Interviewer: The target is a DUF4911 domain-containing protein from Candidatus Binataceae, possibly a single domain of it, and the binder is a nanobody of 117 residues.

The target sequence is: MDMKSNDRHDDPAASASAGPAIKSVLFWIEPRKMTLFKAIIESYDNLATLRTEDPIHHRLRLYYGIESEADVMDLLDRIAAEFLLRRLE

The starting nanobody is: QVQLQESGGGLVQAGGSLRLSCKASGIIFSIYDMTWYRQAPGKERELVALISKSGYTNTVDSVKGRFTISRDNVQNTVYLEMNNLKPEDTAVYYCNADNLRTGEDYWGQGTQVTVSS

A model of the two together, with the target as the first chain:
């Protein structure tokens, strides 16, 4: 056995196509909760960026780095009932 | 393979009650948020009530105090108890299962509720 057994694979992940570094989720919330929702998102440093995609139909998009996805989804799960939150894609 | 099967609809007099059920198969029910929607003829489908996977609930103002959503994760079923029914509650009622983390969402076929005056 070669003594470089700990070199067993240079990590091949560098050659694999990675997904986008920035992800987004499109959703709807109860319109009367919009101001509070925006305040909640803005209270976090660098968690996510909120954009209104369609103000007439109250469609929102949240942009976040892939490293923040778990935290973003934990937040949305916690508030889903209060905000009547519905993922659209 | 995934199926949501609504039942419990029918014709009822104003002031009456119905309990809708939606049985899920082919999913891990406990990780989905469950929502009831309704659609009256000529109208857009509207949200009625939501119960999160953690059991928190919310209902829209037009049915608040009259409708109660609940879930049974052992029976893989979500319920809508509808009391003091009014003719304006007449619609096809649909259940929806939504997984926020995956974007998976599934719909049932609907059950008709007709409230006569």
């Amino acid at each position: 056995m070669d003594m470089k057994s700990n070199d067993r694979h240079d990590d091949p992940a560098a050659s694999a196509s990675a997904g986008p570094a920035i992800k987004s989720v499109l959703f709807w919330i109860e319109p009367r909760k919009m101001t509070l929702f925006k305040a909640i998102i803005e209270s976090y440093d660098n968690l996510a960026t909120l954009r209104t995609e369609d103000p007439i139909h109250h469609r929102l998009r949240l942009y976040y780095g892939i490293e923040s996805e778990a935290d973003v989804m934990d937040l949305l799960d916690r508030i889903a009932a209060e905000f009547l939150l519905r993922r659209l894609e | 393979q995934v199926q949501l099967q609504e039942s419990g609809g029918g014709l009822v007099q104003a002031g009456g009650s119905l309990r809708l059920s939606c049985k899920a198969s082919g999913i891990i029910f406990s990780i989905y948020d469950m929502t009831w929607y309704r659609q009256a003829p000529g109208k857009e489908r509207e949200l009625v009530a939501l119960i999160s996977k953690s059991g928190y609930t919310n209902t829209v103002d037009s049915v608040k105090g009259r409708f109660t959503i609940s879930r049974d994760n052992v029976q893989n079923t979500v319920y809508l108890e509808m009391n003091n029914l009014k003719p304006e509650d007449t619609a096809v009622y649909y259940c929806n299962a939504d997984n926020l983390r995956t974007g998976e969402d599934y719909w049932g076929q609907g059950t008709q509720v007709t409230v006569s005056s």

With residues numbered sequentially along each chain, not by an antibody scheme, how does this design sit?

Designer: Every structure and outcome here is a computed prediction, not a measurement. The nanobody covers a helical stretch of the target and the loop that follows it. On the helix, binder K53 forms a salt bridge with target D77, while binder R101 pairs with both D74 and D77 and rests against M73. Binder D33 also lies near D77, like charge beside like charge. Binder L100 nestles among target L76, D77, L85 and R87, and its backbone hydrogen-bonds to R87.

In the target loop, R86 is hydrogen-bonded by binder Y37 and N96, paired with D98 and flanked by T35 and L47. Target L84 meets binder L47, L50 and N58, and N58 also bonds to the backbone of target A81 and E82. Elsewhere, binder D61 pairs with target R32.

Interviewer: Taking that as the parent sequence, what does R101Y do in CDR3?

Designer: Predicted binding is greatly reduced. Arginine offers a positive charge to target D74 and D77 and a long stem to M73. Tyrosine cannot form those salt bridges, and the variant has no reliable docked position. The lost charge pairing is the likely cause.

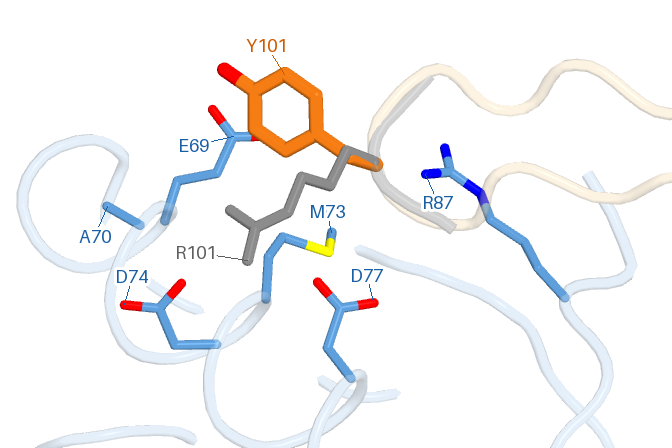
R101Y overlaid on the parent's pose near target M73, D74 and D77, with the old side chain gray, the new one orange and target residues blue. Dashes in these pictures mark polar contacts in a single prediction; the text goes by what most predictions agree on, which may be fewer bonds.

Interviewer: And L100A, next door?

Designer: It is predicted to weaken binding severely. Leucine reaches target L76, D77, L85 and R87, much of which a lone methyl group could not do. No dependable pose emerges, so I can only infer that the site needs filling.

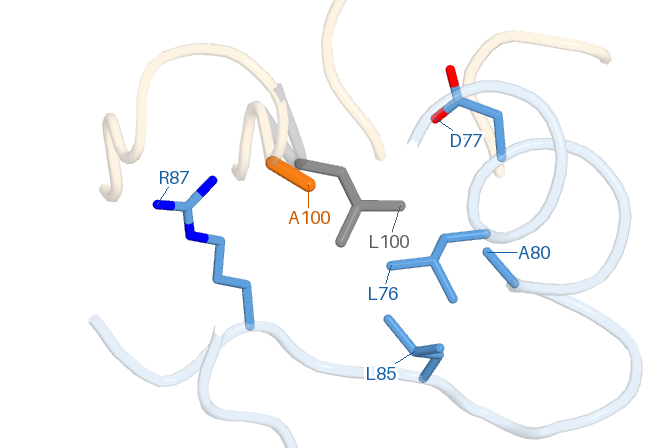
L100A placed on the parent's pose, with target L76, D77, L85 and R87.

Interviewer: What about L100P?

Designer: Again, predicted binding is sharply reduced, and the placement is uncertain. Proline lacks leucine's reach toward target L76 and L85. It also restricts the backbone and removes its amide hydrogen, just where the parent hydrogen-bonds to target R87. Either could matter.

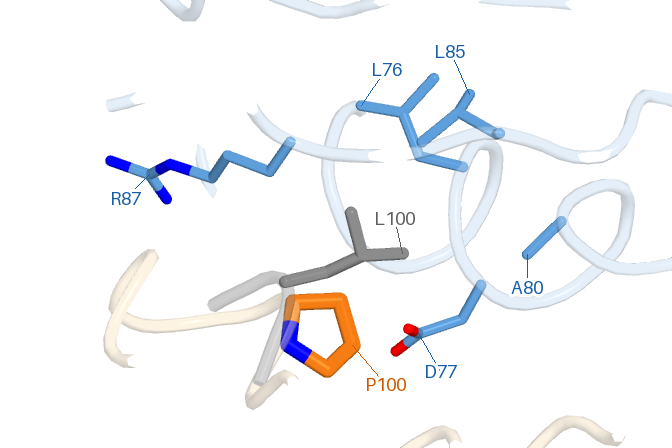
L100P superimposed on the parent's pose, among target L76, A80, L85 and R87.

Interviewer: How does Y56D, in CDR2, fare?

Designer: Predicted binding is improved, and this variant becomes the parent sequence. The tyrosine only grazes target A81, and the aspartate just skims R78 and A81. An acid near an arginine sounds attractive, but no salt bridge appears, so the contacts don't explain the gain.

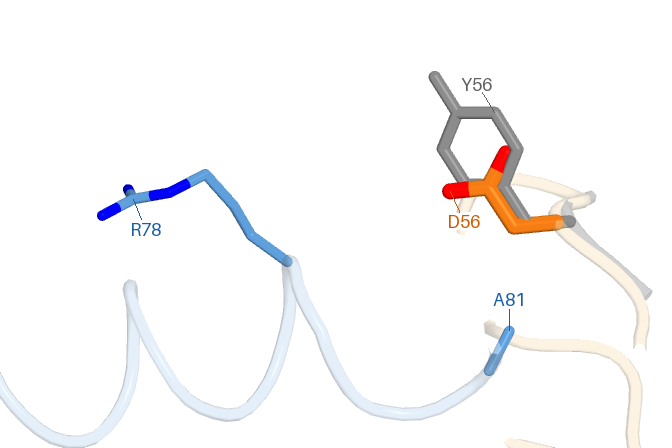
Y56D beside target R78 and A81.

Interviewer: On that parent, what happens with K53L?

Designer: The mutation is predicted to impair binding heavily, so lysine stays. It both leans on target D77 and pairs with its charge. Leucine has no charge to offer, and the complex can no longer be placed with confidence. This parent appears to depend on that salt bridge.

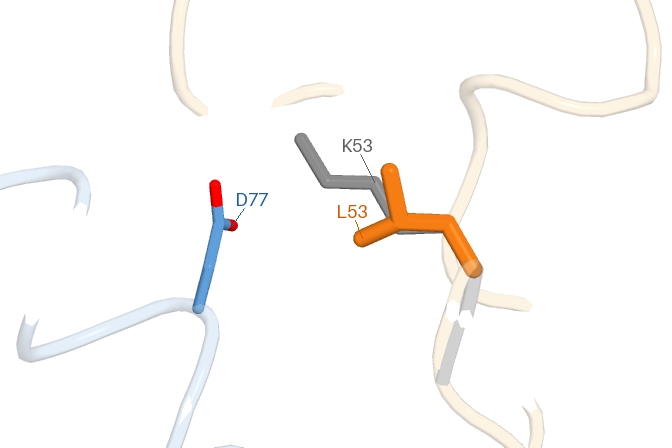
K53L laid over the parent's pose, next to target D77.

Interviewer: Back in CDR3, what does L100Y give?

Designer: Predicted binding is reduced by a wide margin. Tyrosine keeps leucine's contacts, reaches target M73 and adds hydrogen bonds to D77, including its backbone. Meanwhile binder K53 stops packing against D77, and binder D33 is no longer close to that acid. The larger ring may disturb the fit around D77. More contacts at one residue need not make a better interface.

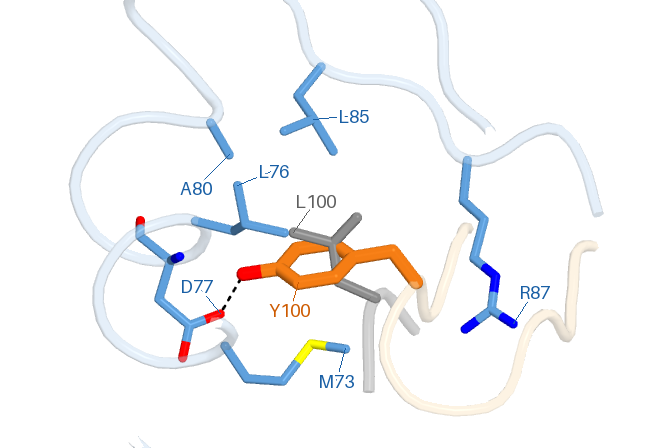
L100Y with target M73, L76, D77, L85 and R87.

Interviewer: And L100Q?

Designer: It is predicted to weaken binding greatly. The backbone hydrogen bond to target R87 survives, but the packing against L76, D77, L85 and R87 disappears. A polar amide is probably a poor partner for the target's leucines. Taken together, these substitutions suggest a site that wants both leucine's shape and its hydrophobicity.

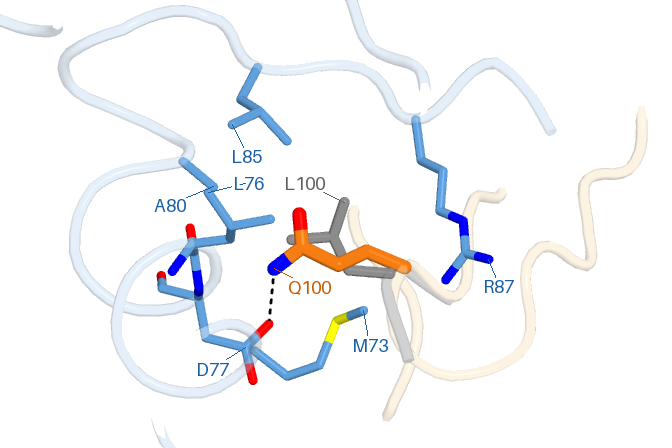
L100Q near target L76, D77, L85 and R87.

Interviewer: What comes of T102L, further along the loop?

Designer: Predicted binding is much reduced. Threonine has only a glancing contact with target R87, yet the leucine variant finds no convincing pose. So slight a contact doesn't account for the loss. Perhaps the small, polar, branched threonine helps CDR3 hold its shape.

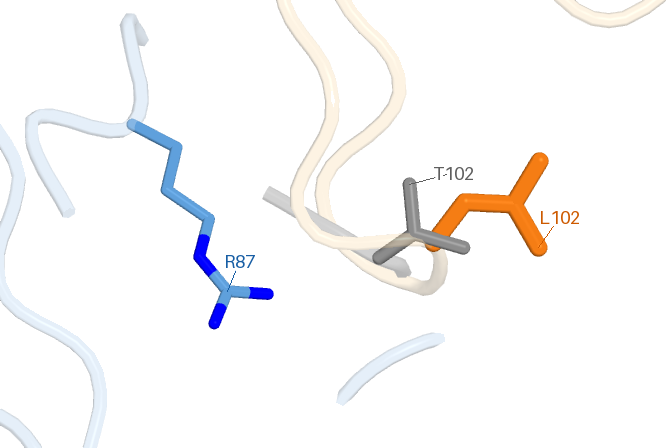
T102L set on the parent's pose, beside target R87.

Interviewer: In CDR1, how does D33M do?

Designer: That is predicted to impair binding severely. Methionine removes the negative charge near target D77, which ought to help, but the variant has no trustworthy docked arrangement. A longer, hydrophobic side chain may simply not suit this spot.

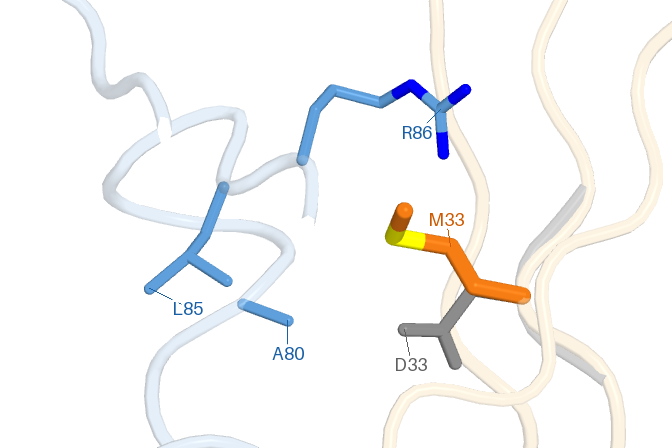
D33M overlaid on the parent's pose, with target A80, L85 and R86.

Interviewer: What does T102F do?

Designer: Predicted binding is strongly reduced. Like threonine, phenylalanine only brushes target R87, but the nanobody shifts and binder K53 loses its packing on target D77. Both larger hydrophobic residues tried here seem to unsettle the interface, so threonine remains.

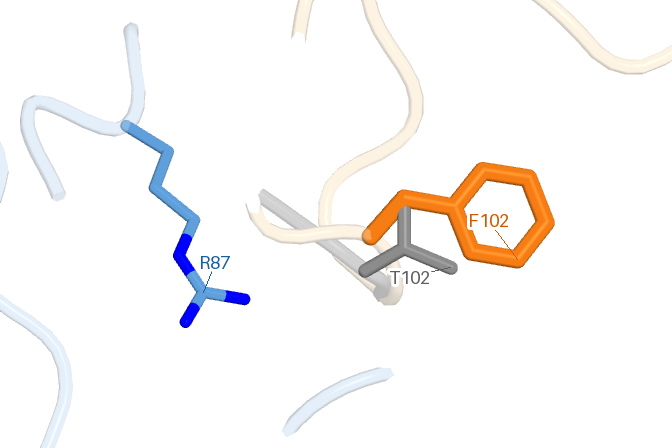
T102F next to target R87.

Interviewer: And D33N?

Designer: This mutation is predicted to strengthen binding, and it joins Y56D in the parent sequence. The like-charge encounter with target D77 is gone, and asparagine lightly touches A80. Methionine is neutral too, so losing the charge cannot be the whole story. Asparagine probably helps because it relieves the repulsion while keeping aspartate's size and polarity.

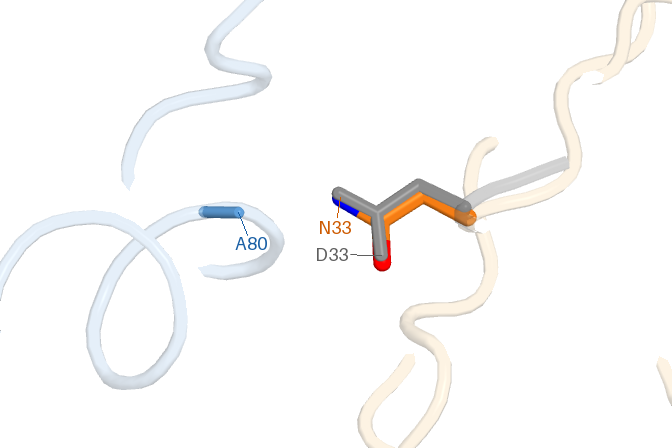
D33N alongside target A80.

Interviewer: From there, what is the effect of N58E in CDR2?

Designer: Predicted binding is essentially unchanged. In this parent, asparagine hydrogen-bonds to the backbone of target A81 and E82 and lies against A81 and L84. Glutamate, which lacks the amide's hydrogen-bond donor, keeps only the L84 contact. A salt bridge appears elsewhere, between binder D105 and target R86, and may offset the loss. The parent keeps N58.

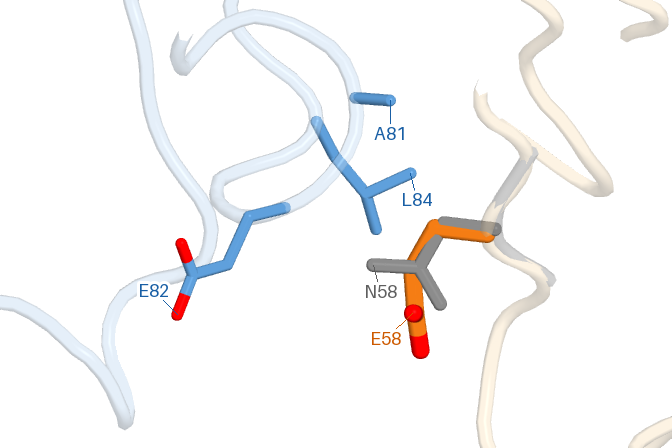
N58E with target A81, E82 and L84.

Interviewer: How about D98Q in CDR3?

Designer: Predicted binding is improved, so D98Q is carried forward. Although D98 pairs with target R86 in the starting design, in the current parent it merely grazes R87. Glutamine hydrogen-bonds to R86 and to the backbone of R87, and packs along both arginines. Binder T35 also gains a hydrogen bond to R86. The extra length, and an amide that can both donate and accept hydrogen bonds, plausibly suit this loop better than a short acid.

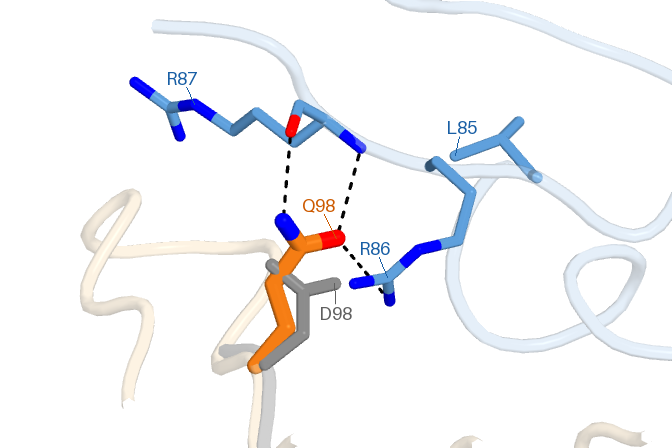
D98Q near target L85, R86 and R87.

Interviewer: What does K53L do on this parent?

Designer: This time predicted binding is about the same. Leucine gives up the salt bridge with target D77 but still rests against that residue. The same mutation is very costly before D33N and D98Q arrive, so its effect depends on the surrounding sequence. Less repulsion near D77 or a firmer hold on the target loop might make the charge dispensable, but these variants don't separate the two. With nothing gained, K53 stays.

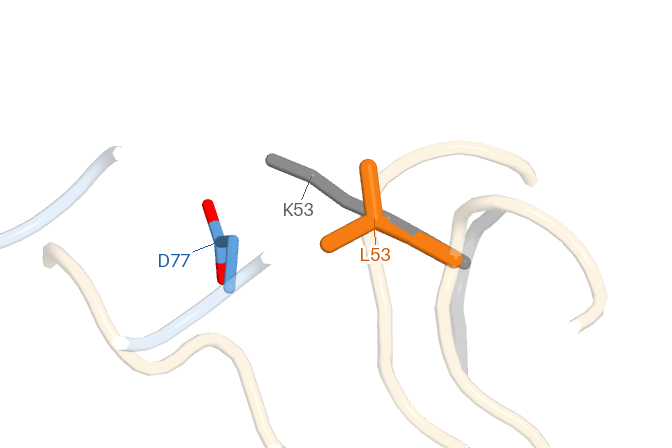
K53L beside target D77.

Interviewer: And D56L in CDR2?

Designer: It leaves predicted binding effectively unchanged, and it isn't adopted. Leucine skims target R78 and A81, just as aspartate does. Since a hydrophobic residue serves about as well, the negative charge seems unimportant in this parent.

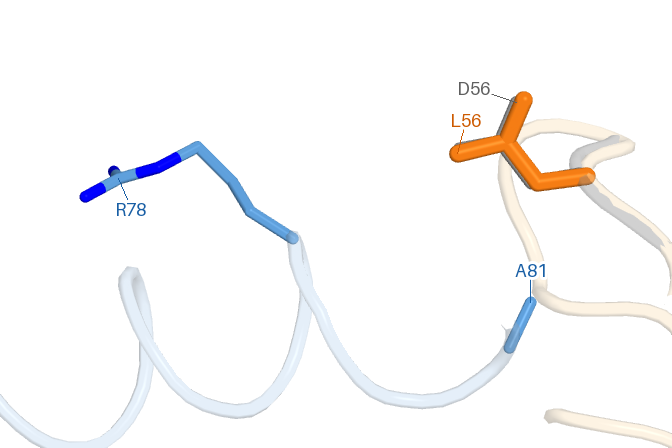
D56L with target R78 and A81.

Interviewer: What about D56Q?

Designer: Predicted binding holds roughly steady. Glutamine makes the same faint contacts with target R78 and A81, and the parent keeps aspartate. Acidic, hydrophobic and neutral polar side chains all perform alike here. The earlier gain may therefore owe more to removing tyrosine than to adding aspartate, though that is an inference.

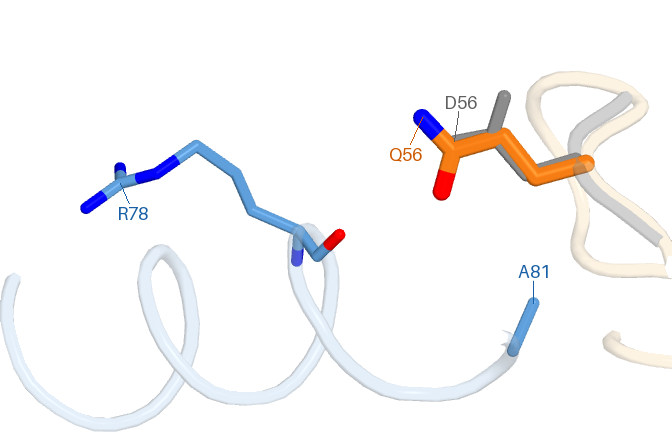
D56Q near target R78 and A81.

Interviewer: Which design comes out best overall?

Designer: The one carrying D33N, Y56D and D98Q. Its predicted binding is greatly improved over the start, and its interface is modelled with confidence.

Its sequence is: QVQLQESGGGLVQAGGSLRLSCKASGIIFSIYNMTWYRQAPGKERELVALISKSGDTNTVDSVKGRFTISRDNVQNTVYLEMNNLKPEDTAVYYCNAQNLRTGEDYWGQGTQVTVSS

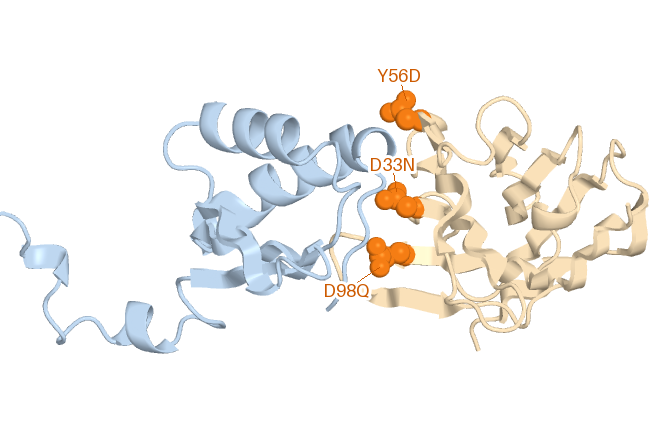
The whole final complex, with the target pale blue, the binder pale orange and the side chains that differ from the start as orange spheres.

Interviewer: So what does this target want from a binder?

Designer: The predictions favor positive charge facing the acidic helix, above all binder R101 against target D74 and D77. Binder K53 adds a salt bridge to D77, though leucine can stand in for it in the final background. At binder position 100 they favor leucine, fitted against target L76, L85 and R87, over the smaller, polar and aromatic alternatives tried.

Along the target loop, they favor neutral hydrogen-bonding groups around R86, supplied by binder T35, Y37, N96 and Q98, with Q98 also reaching the backbone of R87. Binder L47 and L50 give hydrophobic cover to target L84, although neither is varied here. Position 33 does best with a small neutral amide, while positions 56 and 58 allow some latitude.

The things to avoid are an acid or a methionine at binder position 33, tyrosine at 56, losing the arginine at 101, and bulky hydrophobic residues at 102, even though that position hardly meets the target.